Designing a minibinder against an IS200-like transposase domain

The target is a transposase IS200-like domain-containing protein: MELFTASCSNNRLLLRKYEHKEIIMNSLAFMVREKRIWLYGYVIMEDEFHLLWKKQPAWEHKNIRQMLLKFTAQQIKRSLWAGDRKELELYRSQLHDRQFQFWEKTAFSAAIPDADAAEEKLAQLHEVPVSAGFCNGVTDYTFSSAAFYQEGYDPEGIMTHYHHCFPELSENC

The starting minibinder has 71 residues: NDDDDYDEFSEKDKKFFFKLFEEFKEKYGDSDNWKEDFKKFFKEKLKDTKFKDNYKEVINTLLKIYKLFFP

Modelled complex:
Amino acid sequence: MELFTASCSNNRLLLRKYEHKEIIMNSLAFMVREKRIWLYGYVIMEDEFHLLWKKQPAWEHKNIRQMLLKFTAQQIKRSLWAGDRKELELYRSQLHDRQFQFWEKTAFSAAIPDADAAEEKLAQLHEVPVSAGFCNGVTDYTFSSAAFYQEGYDPEGIMTHYHHCFPELSENC
Amino acid sequence: NDDDDYDEFSEKDKKFFFKLFEEFKEKYGDSDNWKEDFKKFFKEKLKDTKFKDNYKEVINTLLKIYKLFFP
């Protein structure tokens, strides 16, 4: 299991649009349905997103982080091209012959070593929207895995419980 | 080229950043303008490192990681 954090370029609110948050969720759903990852947790903010996830064995040698960031960047580019070309120009690259950049070049990841660490990180992740003032309770934020853990809410069937990664403290891993 | 667009922080760099997060929390705590204090603090700490030419990008990412670990 790893924590993965992606940040929107130059602190811009790229993900304030519901459609852009949906691009992230749809990409994660595709990766789950294609058996590339297990998704244990998520939260999608206006300027960042955080995941708890793991590669499935058939994808162990692939860069799933690059796949997600490049695919979502392409979909966001298409959305902005069709709907808001002024906003699209804010993301024009200055450093490469690449036209646009939506994500900060350097992302953060950290290994989650055990079930206690995973539980703590999920709780912290689910509190981010509450602490930022977007909602009063962790289950009130739409783009959060909190409702899966608290209420069993997963209508797309994309979530895996974090115990899957740490069964009986690694007895079955 | 799509393969060169996104990098990750090394384990050495993460260790350095988390040590600085602890130092920042001790010195500035929960001040009302902590984001400006954070930017100033990290600008000083990164100026003599390999991050000197991209410190604004690094600080933006570190702000989000800091909030996640030190709410």
């Amino acid at each position: 299991m790893e924590l993965f954090t992606a940040s929107c370029s130059n602190n811009r609110l790229l993900l304030r649009k519901y459609e852009h948050k949906e691009i992230i969720m749809n990409s994660l759903a595709f990766m789950v349905r294609e058996k590339r990852i297990w998704l244990y947790g998520y939260v999608i903010m206006e300027d960042e997103f955080h995941l708890l996830w793991k590669k499935q064995p058939a994808w162990e040698h692939k860069n799933i982080r690059q796949m997600l960031l490049k695919f979502t960047a392409q979909q966001i580019k298409r959305s902005l091209w069709a709907g808001d070309r002024k906003e699209l120009e804010l993301y024009r690259s200055q450093l490469h012959d690449r036209q646009f950049q939506f994500w900060e070049k350097t992302a953060f990841s950290a290994a989650i070593p055990d079930a206690d660490a995973a539980e703590e990180k999920l709780a912290q992740l689910h509190e981010v929207p509450v602490s930022a003032g977007f909602c009063n309770g962790v289950t009130d934020y739409t783009f959060s895995s909190a409702a899966f853990y608290q209420e069993g809410y997963d209508p797309e069937g994309i979530m895996t419980h974090y115990h899957h990664c740490f069964p009986e403290l690694s007895e079955n891993c | 080229n799509d393969d060169d667009d996104y990098d990750e922080f090394s384990e050495k760099d993460k260790k350095f950043f988390f040590k600085l997060f602890e130092e920042f929390k001790e010195k500035y705590g929960d001040s009302d303008n902590w984001k400006e204090d954070f930017k100033k603090f990290f600008k000083e700490k990164l100026k003599d490192t390999k991050f000197k030419d991209n410190y604004k990008e690094v600080i933006n990412t570190l702000l989000k990681i800091y909030k996640l670990f030190f709410p």

The site spans target strands carrying Leu3, Thr5, His50 and Phe108, a loop around Lys105, and helices carrying Arg65 to Lys70 and Lys121 to Leu125. The binder meets it with its N-terminal loop and helices 1 and 3. All structures and outcomes here are computed predictions, not measurements. Each design modifies the current lead, the best sequence so far.

1. Asp3Gln/Lys14Tyr/Leu68Arg/Phe69Gln changes the binder's loop and helices 1 and 3. Asp3 grazes target Gln66 and Lys70, Lys14 contacts target Phe108 and Ser109, and Leu68 and Phe69 cover the patch around target Leu3. The predicted consequence for complex formation is a large loss. No reliable pose emerges. Polar side chains may suit that greasy patch poorly, though no replacement is tested alone.

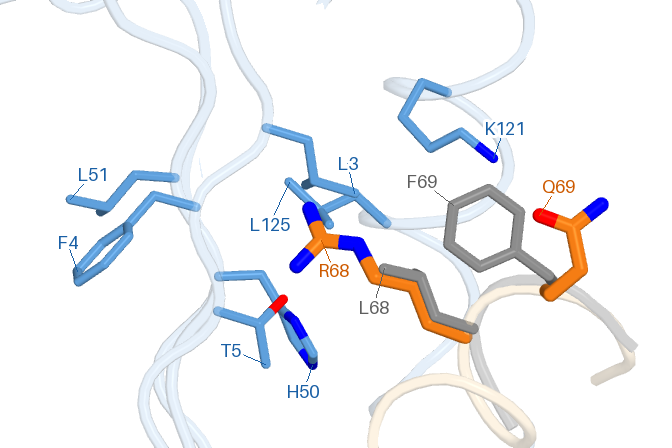
Leu68Arg/Phe69Gln laid onto the earlier pose, with old side chains gray, new ones orange, and target residues including Leu3, His50 and Leu125 blue. Only one of the repeated predictions is pictured each time, with dashes for its possible hydrogen bonds; a bond that most other predictions lack is treated as absent in the text.

2. Tyr6Glu replaces a loop residue that lies against target Gln66, Leu69, Lys70, Trp103 and Lys105. In this variant, the bond with the target is predicted to be far weaker than in the current lead. The binder cannot be placed with confidence. The nearby lysines might seem to welcome an acid, but glutamate probably cannot match the ring's broad packing surface.

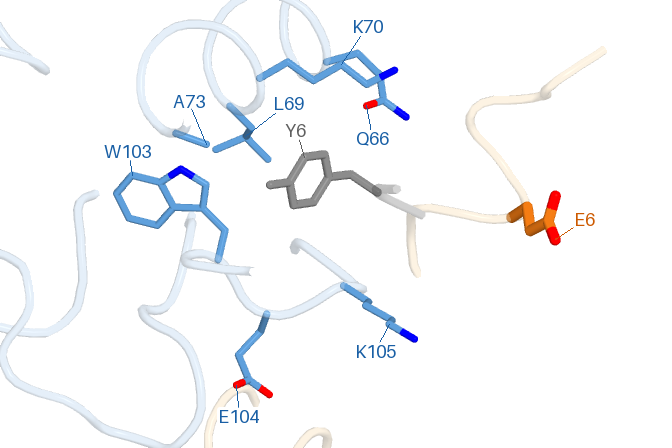
Tyr6Glu laid onto the earlier pose, among target Leu69, Lys70, Trp103 and Lys105.

3. Asp3Lys/Asn60Met/Lys64Met/Phe69Val mostly alters helix 3. Asp3 and Asn60 only brush the target, Lys64 hydrogen-bonds to target Ser7 and Asn11, and Phe69 touches target Leu3, Phe108 and Lys121. In terms of predicted binding, this is a long step backward, with no dependable pose. Methionine lacks lysine's amino group and valine has less reach than phenylalanine, so either could contribute.

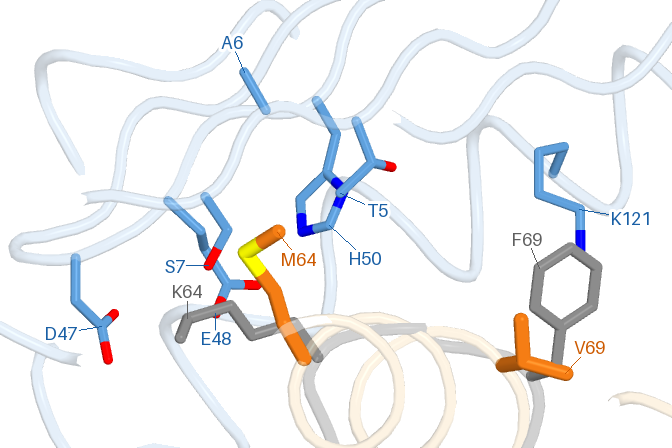
Lys64Met/Phe69Val overlaid on the earlier pose, near target Ser7, Asp47, Glu48 and Lys121.

4. Asp7Pro/Ile65Val changes a loop residue whose backbone pairs with target Lys105 and Ala107, and a helix 3 residue resting on target Phe108. The computed effect is a gain, and this becomes the current lead. Pro7 sits against target Lys105, Val65 touches target Thr5 as well as Phe108, and binder Asp4 and Asp5 pick up contacts. Proline may steady the loop, or valine may fit better.

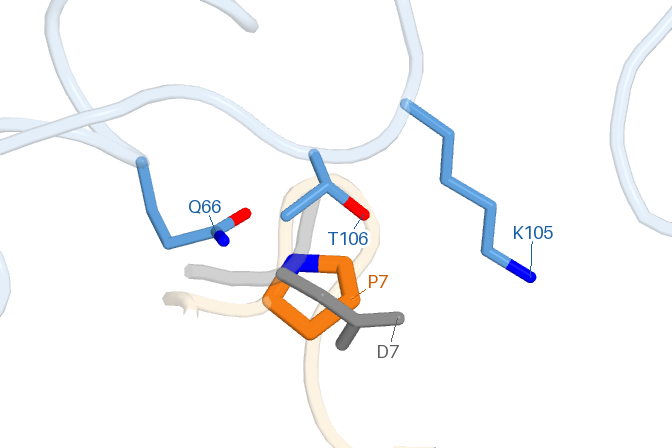
Asp7Pro beside target Gln66, Lys105 and Thr106.

5. Tyr6Thr puts a small, uncharged residue in place of the ring lying on target Leu69, Lys70, Trp103 and Lys105. The modelled bond is much weaker than in the current lead, and the pose becomes uncertain. Since glutamate fares similarly, the missing ring is a likelier explanation than charge.

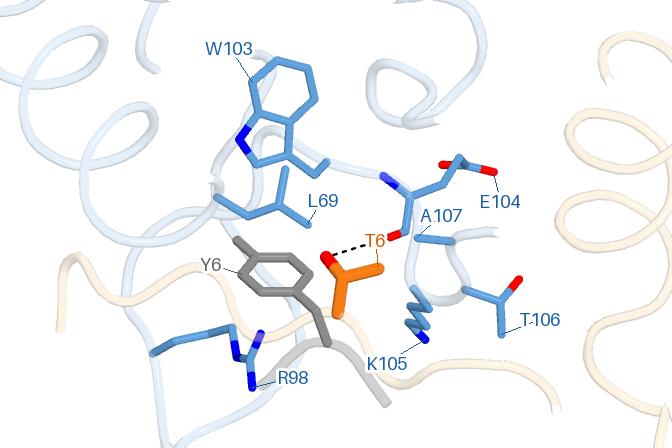
Tyr6Thr with target Leu69, Trp103 and Lys105.

6. Glu8Gln neutralizes a loop residue that forms a salt bridge with target Arg65. For predicted binding, it is neither a gain nor a loss, and Glu8 stays. Glutamine leans on target Arg65 and Ala107 and hydrogen-bonds to Ser109, while some contacts shift elsewhere. The new interactions may roughly repay the lost charge pair.

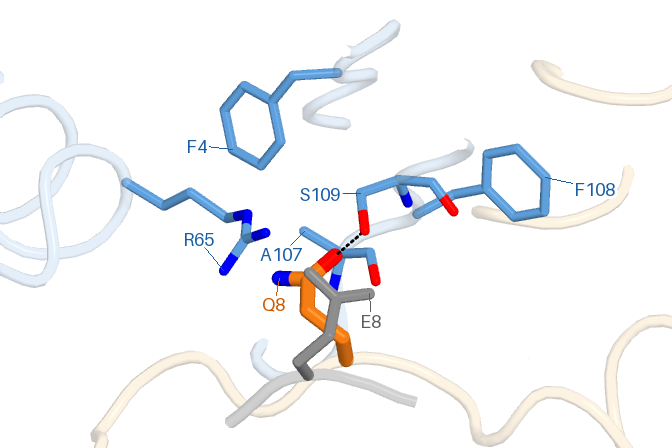
Glu8Gln near target Arg65, Ala107 and Ser109.

7. Asp4Ser/Phe9Arg/Asn60Leu/Leu68Tyr reaches across the interface. In the loop, Asp4 touches target Gln66 and Phe9 covers target Thr106 to Phe108. On helix 3, Asn60 hydrogen-bonds to target Asn11 and Glu104, and Leu68 nestles by target Leu3, His50 and Leu125. The prediction for complex formation is a heavy loss, without a credible pose. Lost hydrogen bonds or added polarity at hydrophobic contacts could each be responsible.

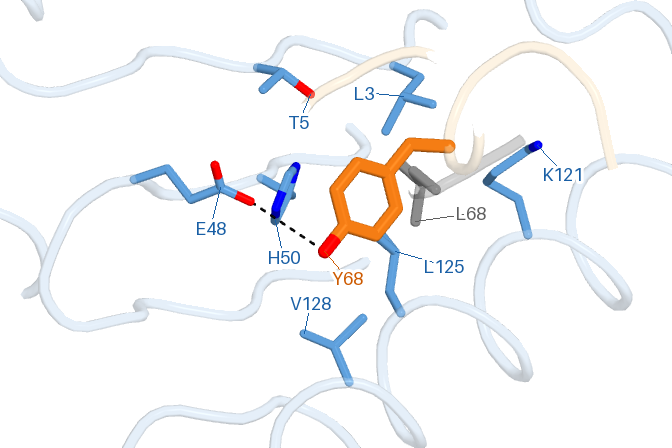
Leu68Tyr among target Leu3, His50, Lys121 and Leu125.

8. Lys14Asp/Glu57Ala/Asn60Pro/Leu68Phe alters helices 1 and 3. Lys14 hydrogen-bonds to target Ser109, Glu57 and Asn60 both meet target Glu104, and Leu68 occupies the target's Leu3 patch. This variant is expected to bind far more weakly than the current lead. With no trustworthy pose, the cause is open, although a proline within helix 3 could distort it.

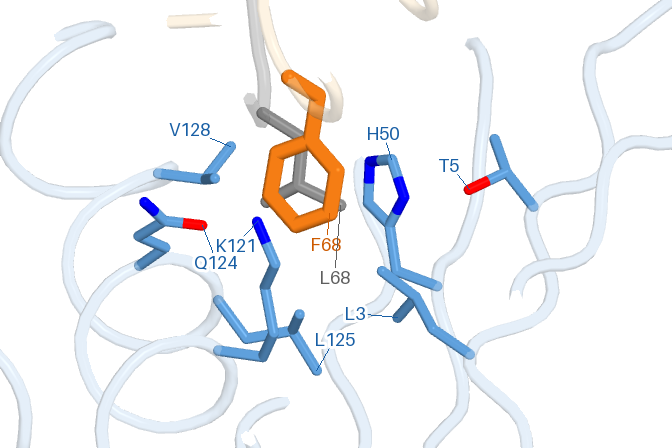
Leu68Phe with target Leu3, His50, Gln124 and Leu125.

9. Asn60Gly/Leu68Phe removes the amide that meets target Asn11 and Glu104 and enlarges the residue on the target's Leu3 patch. In terms of modelled binding, it is a major setback. Phe68 keeps most of leucine's neighbors, but Gly60 makes no lasting contact, and binder Lys67 loses its salt bridge to target Glu48. Lost hydrogen bonds, a looser helix or crowding by the ring are all plausible causes.

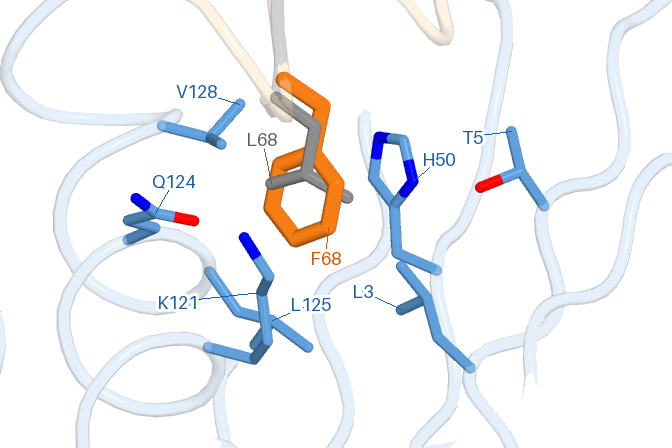
Leu68Phe near target Leu3, Thr5, His50 and Leu125.

10. Pro7Asn/Lys14Arg/Thr61Asp/Val65Phe changes residues along the target's Lys105 to Ser109 stretch. Pro7 touches target Lys105, Thr61 hydrogen-bonds to the backbone of target Thr106, and Lys14 and Val65 both contact target Phe108. The computed outcome is a large loss, with no well-defined placement. A bulky ring at 65 or an acid at 61 might disrupt the close fit, but the effects cannot be separated.

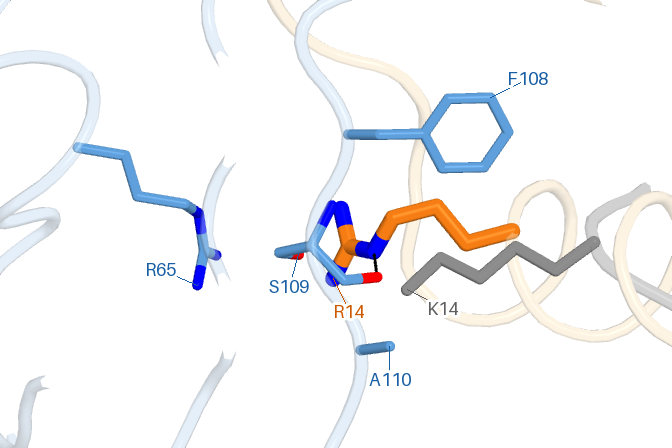
Lys14Arg beside target Arg65, Phe108 and Ser109.

11. Lys14Asn shortens a helix 1 residue that rests on target Phe108 and hydrogen-bonds to both the backbone and side chain of Ser109. The predicted bond is about as strong as in the current lead, which keeps lysine. Asparagine preserves the packing and the backbone hydrogen bond, suggesting that positive charge is dispensable here.

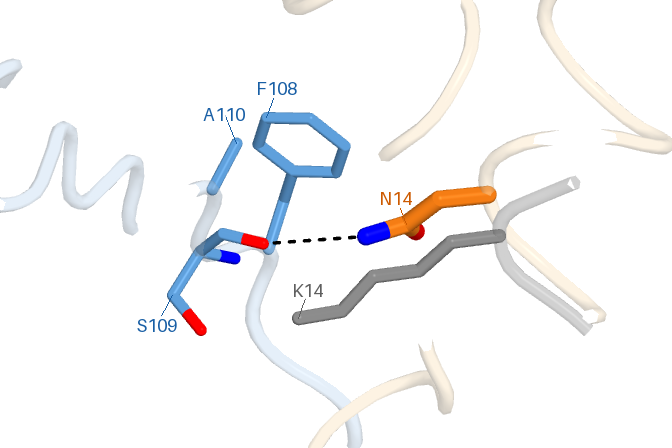
Lys14Asn with target Phe108, Ser109 and Ala110.

12. Leu63Ile reshapes a helix 3 residue that has no consistent contact with the target. In terms of predicted binding, it is an improvement, and it is carried forward. Isoleucine makes no steady contact either, and the salt bridge from binder Lys67 to target Glu48 disappears. The contacts do not explain the gain.

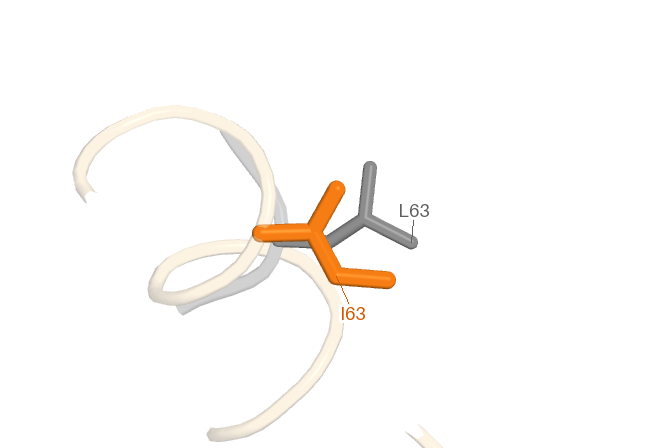
Leu63Ile, with no target residue near enough to draw.

13. Lys14Thr puts a short, branched side chain at the position contacting target Phe108 and Ser109. The modelled effect on complex formation is a loss, so lysine stays. Threonine still touches Phe108 but makes no hydrogen bond to Ser109. Because asparagine reaches that target backbone and holds its ground, the backbone hydrogen bond is probably what counts.

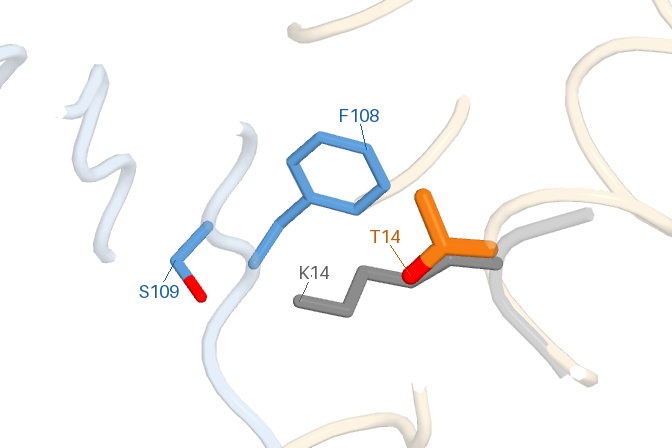
Lys14Thr next to target Phe108 and Ser109.

14. Lys67Pro replaces a residue late in helix 3 that no longer engages the target. The variant is predicted to bind more strongly and becomes the current lead. Proline adds no stable contact, so the interface offers no explanation. It may reshape the end of the helix beside binder Leu68 and Phe69.

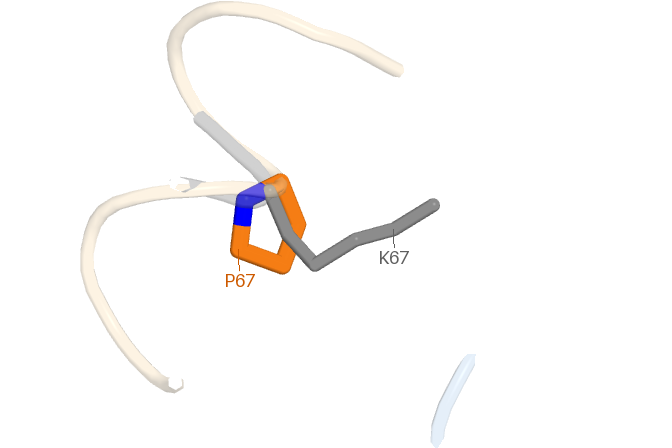
Lys67Pro, with no target residue within drawing distance.

15. Asp5Ser removes a loop charge that pairs with target Lys70 and Arg98 but also sits near target Asp97. Predicted binding is essentially unchanged, and Asp5 is retained. Serine keeps the backbone hydrogen bond to Arg98, while binder Asp4 loses contacts and Thr61 gains a bond to the target backbone. Relief from repulsion may offset the lost salt bridges.

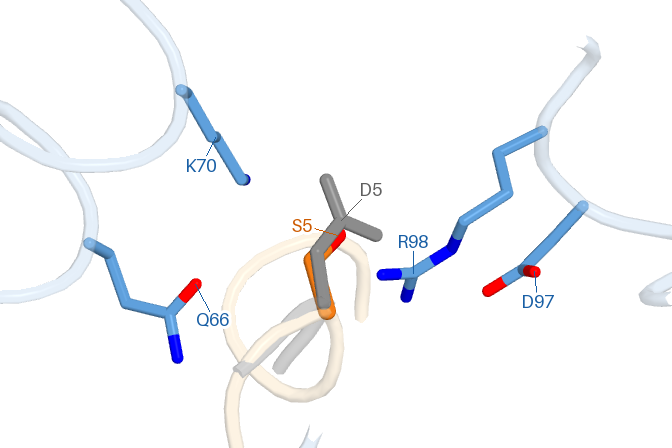
Asp5Ser near target Lys70, Asp97 and Arg98.

16. Asp4Ile/Asp37Glu/Val58Ile/Phe70Tyr changes a loop residue that hydrogen-bonds to target Asn63 and Gln66, plus residues without steady target contacts in helix 2, helix 3 and the tail. The predicted result is a gain, and all four are kept. Ile4 now lies against target Gln101 and Lys105, while the others stay off the interface. That new packing may help, but it cannot be credited alone.

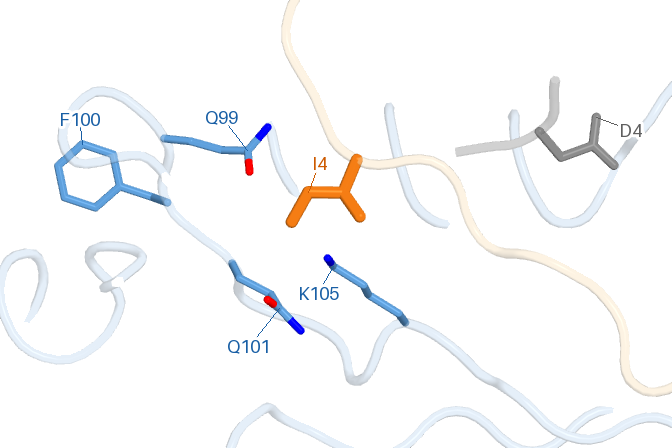
Asp4Ile, with the old binder laid onto the new pose, near target Phe100, Gln101 and Lys105.

The best design overall is design 16, predicted to bind far better than the start. It carries Asp4Ile/Asp7Pro/Asp37Glu/Val58Ile/Leu63Ile/Ile65Val/Lys67Pro/Phe70Tyr.

Its sequence is: NDDIDYPEFSEKDKKFFFKLFEEFKEKYGDSDNWKEEFKKFFKEKLKDTKFKDNYKEIINTLIKVYPLFYP

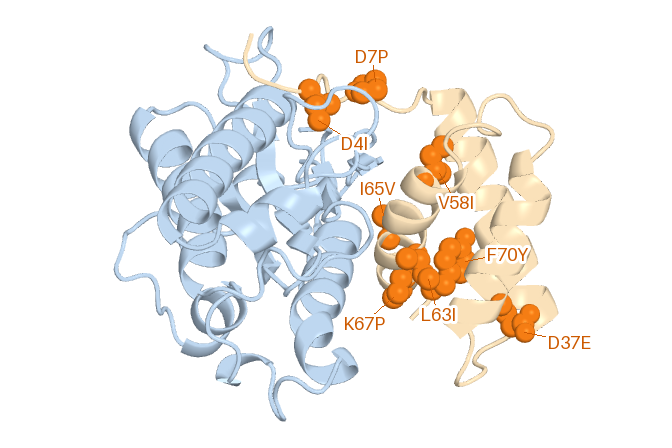
The final complex, with the target pale blue, the binder pale orange and side chains that differ from the start as orange spheres.

The predictions favor a binder that holds this target with both a loop and a helix face. In the loop, the clearest preference is for Tyr6, whose ring lies against target Leu69 and Trp103. Binder positions 5 and 8 tolerate neutral polar residues, and Ile4 and Pro7 belong to favorable combinations. On helix 1, position 14 does best with a donor that reaches the backbone of target Ser109, such as lysine or asparagine.

On helix 3, the favored designs keep Asn60 and Lys64 for hydrogen bonds around target Ser7 and Asn11, a compact hydrophobic residue at 65 against target Phe108, and Leu68 and Phe69 over target Leu3, although this evidence comes from combined replacements. Ile63 and Pro67 each improve predicted binding without steady target contact. The predictions argue against a small or acidic residue at binder position 6 and threonine at 14, and more tentatively against glycine or proline at 60 and polar replacements at 9, 68 and 69.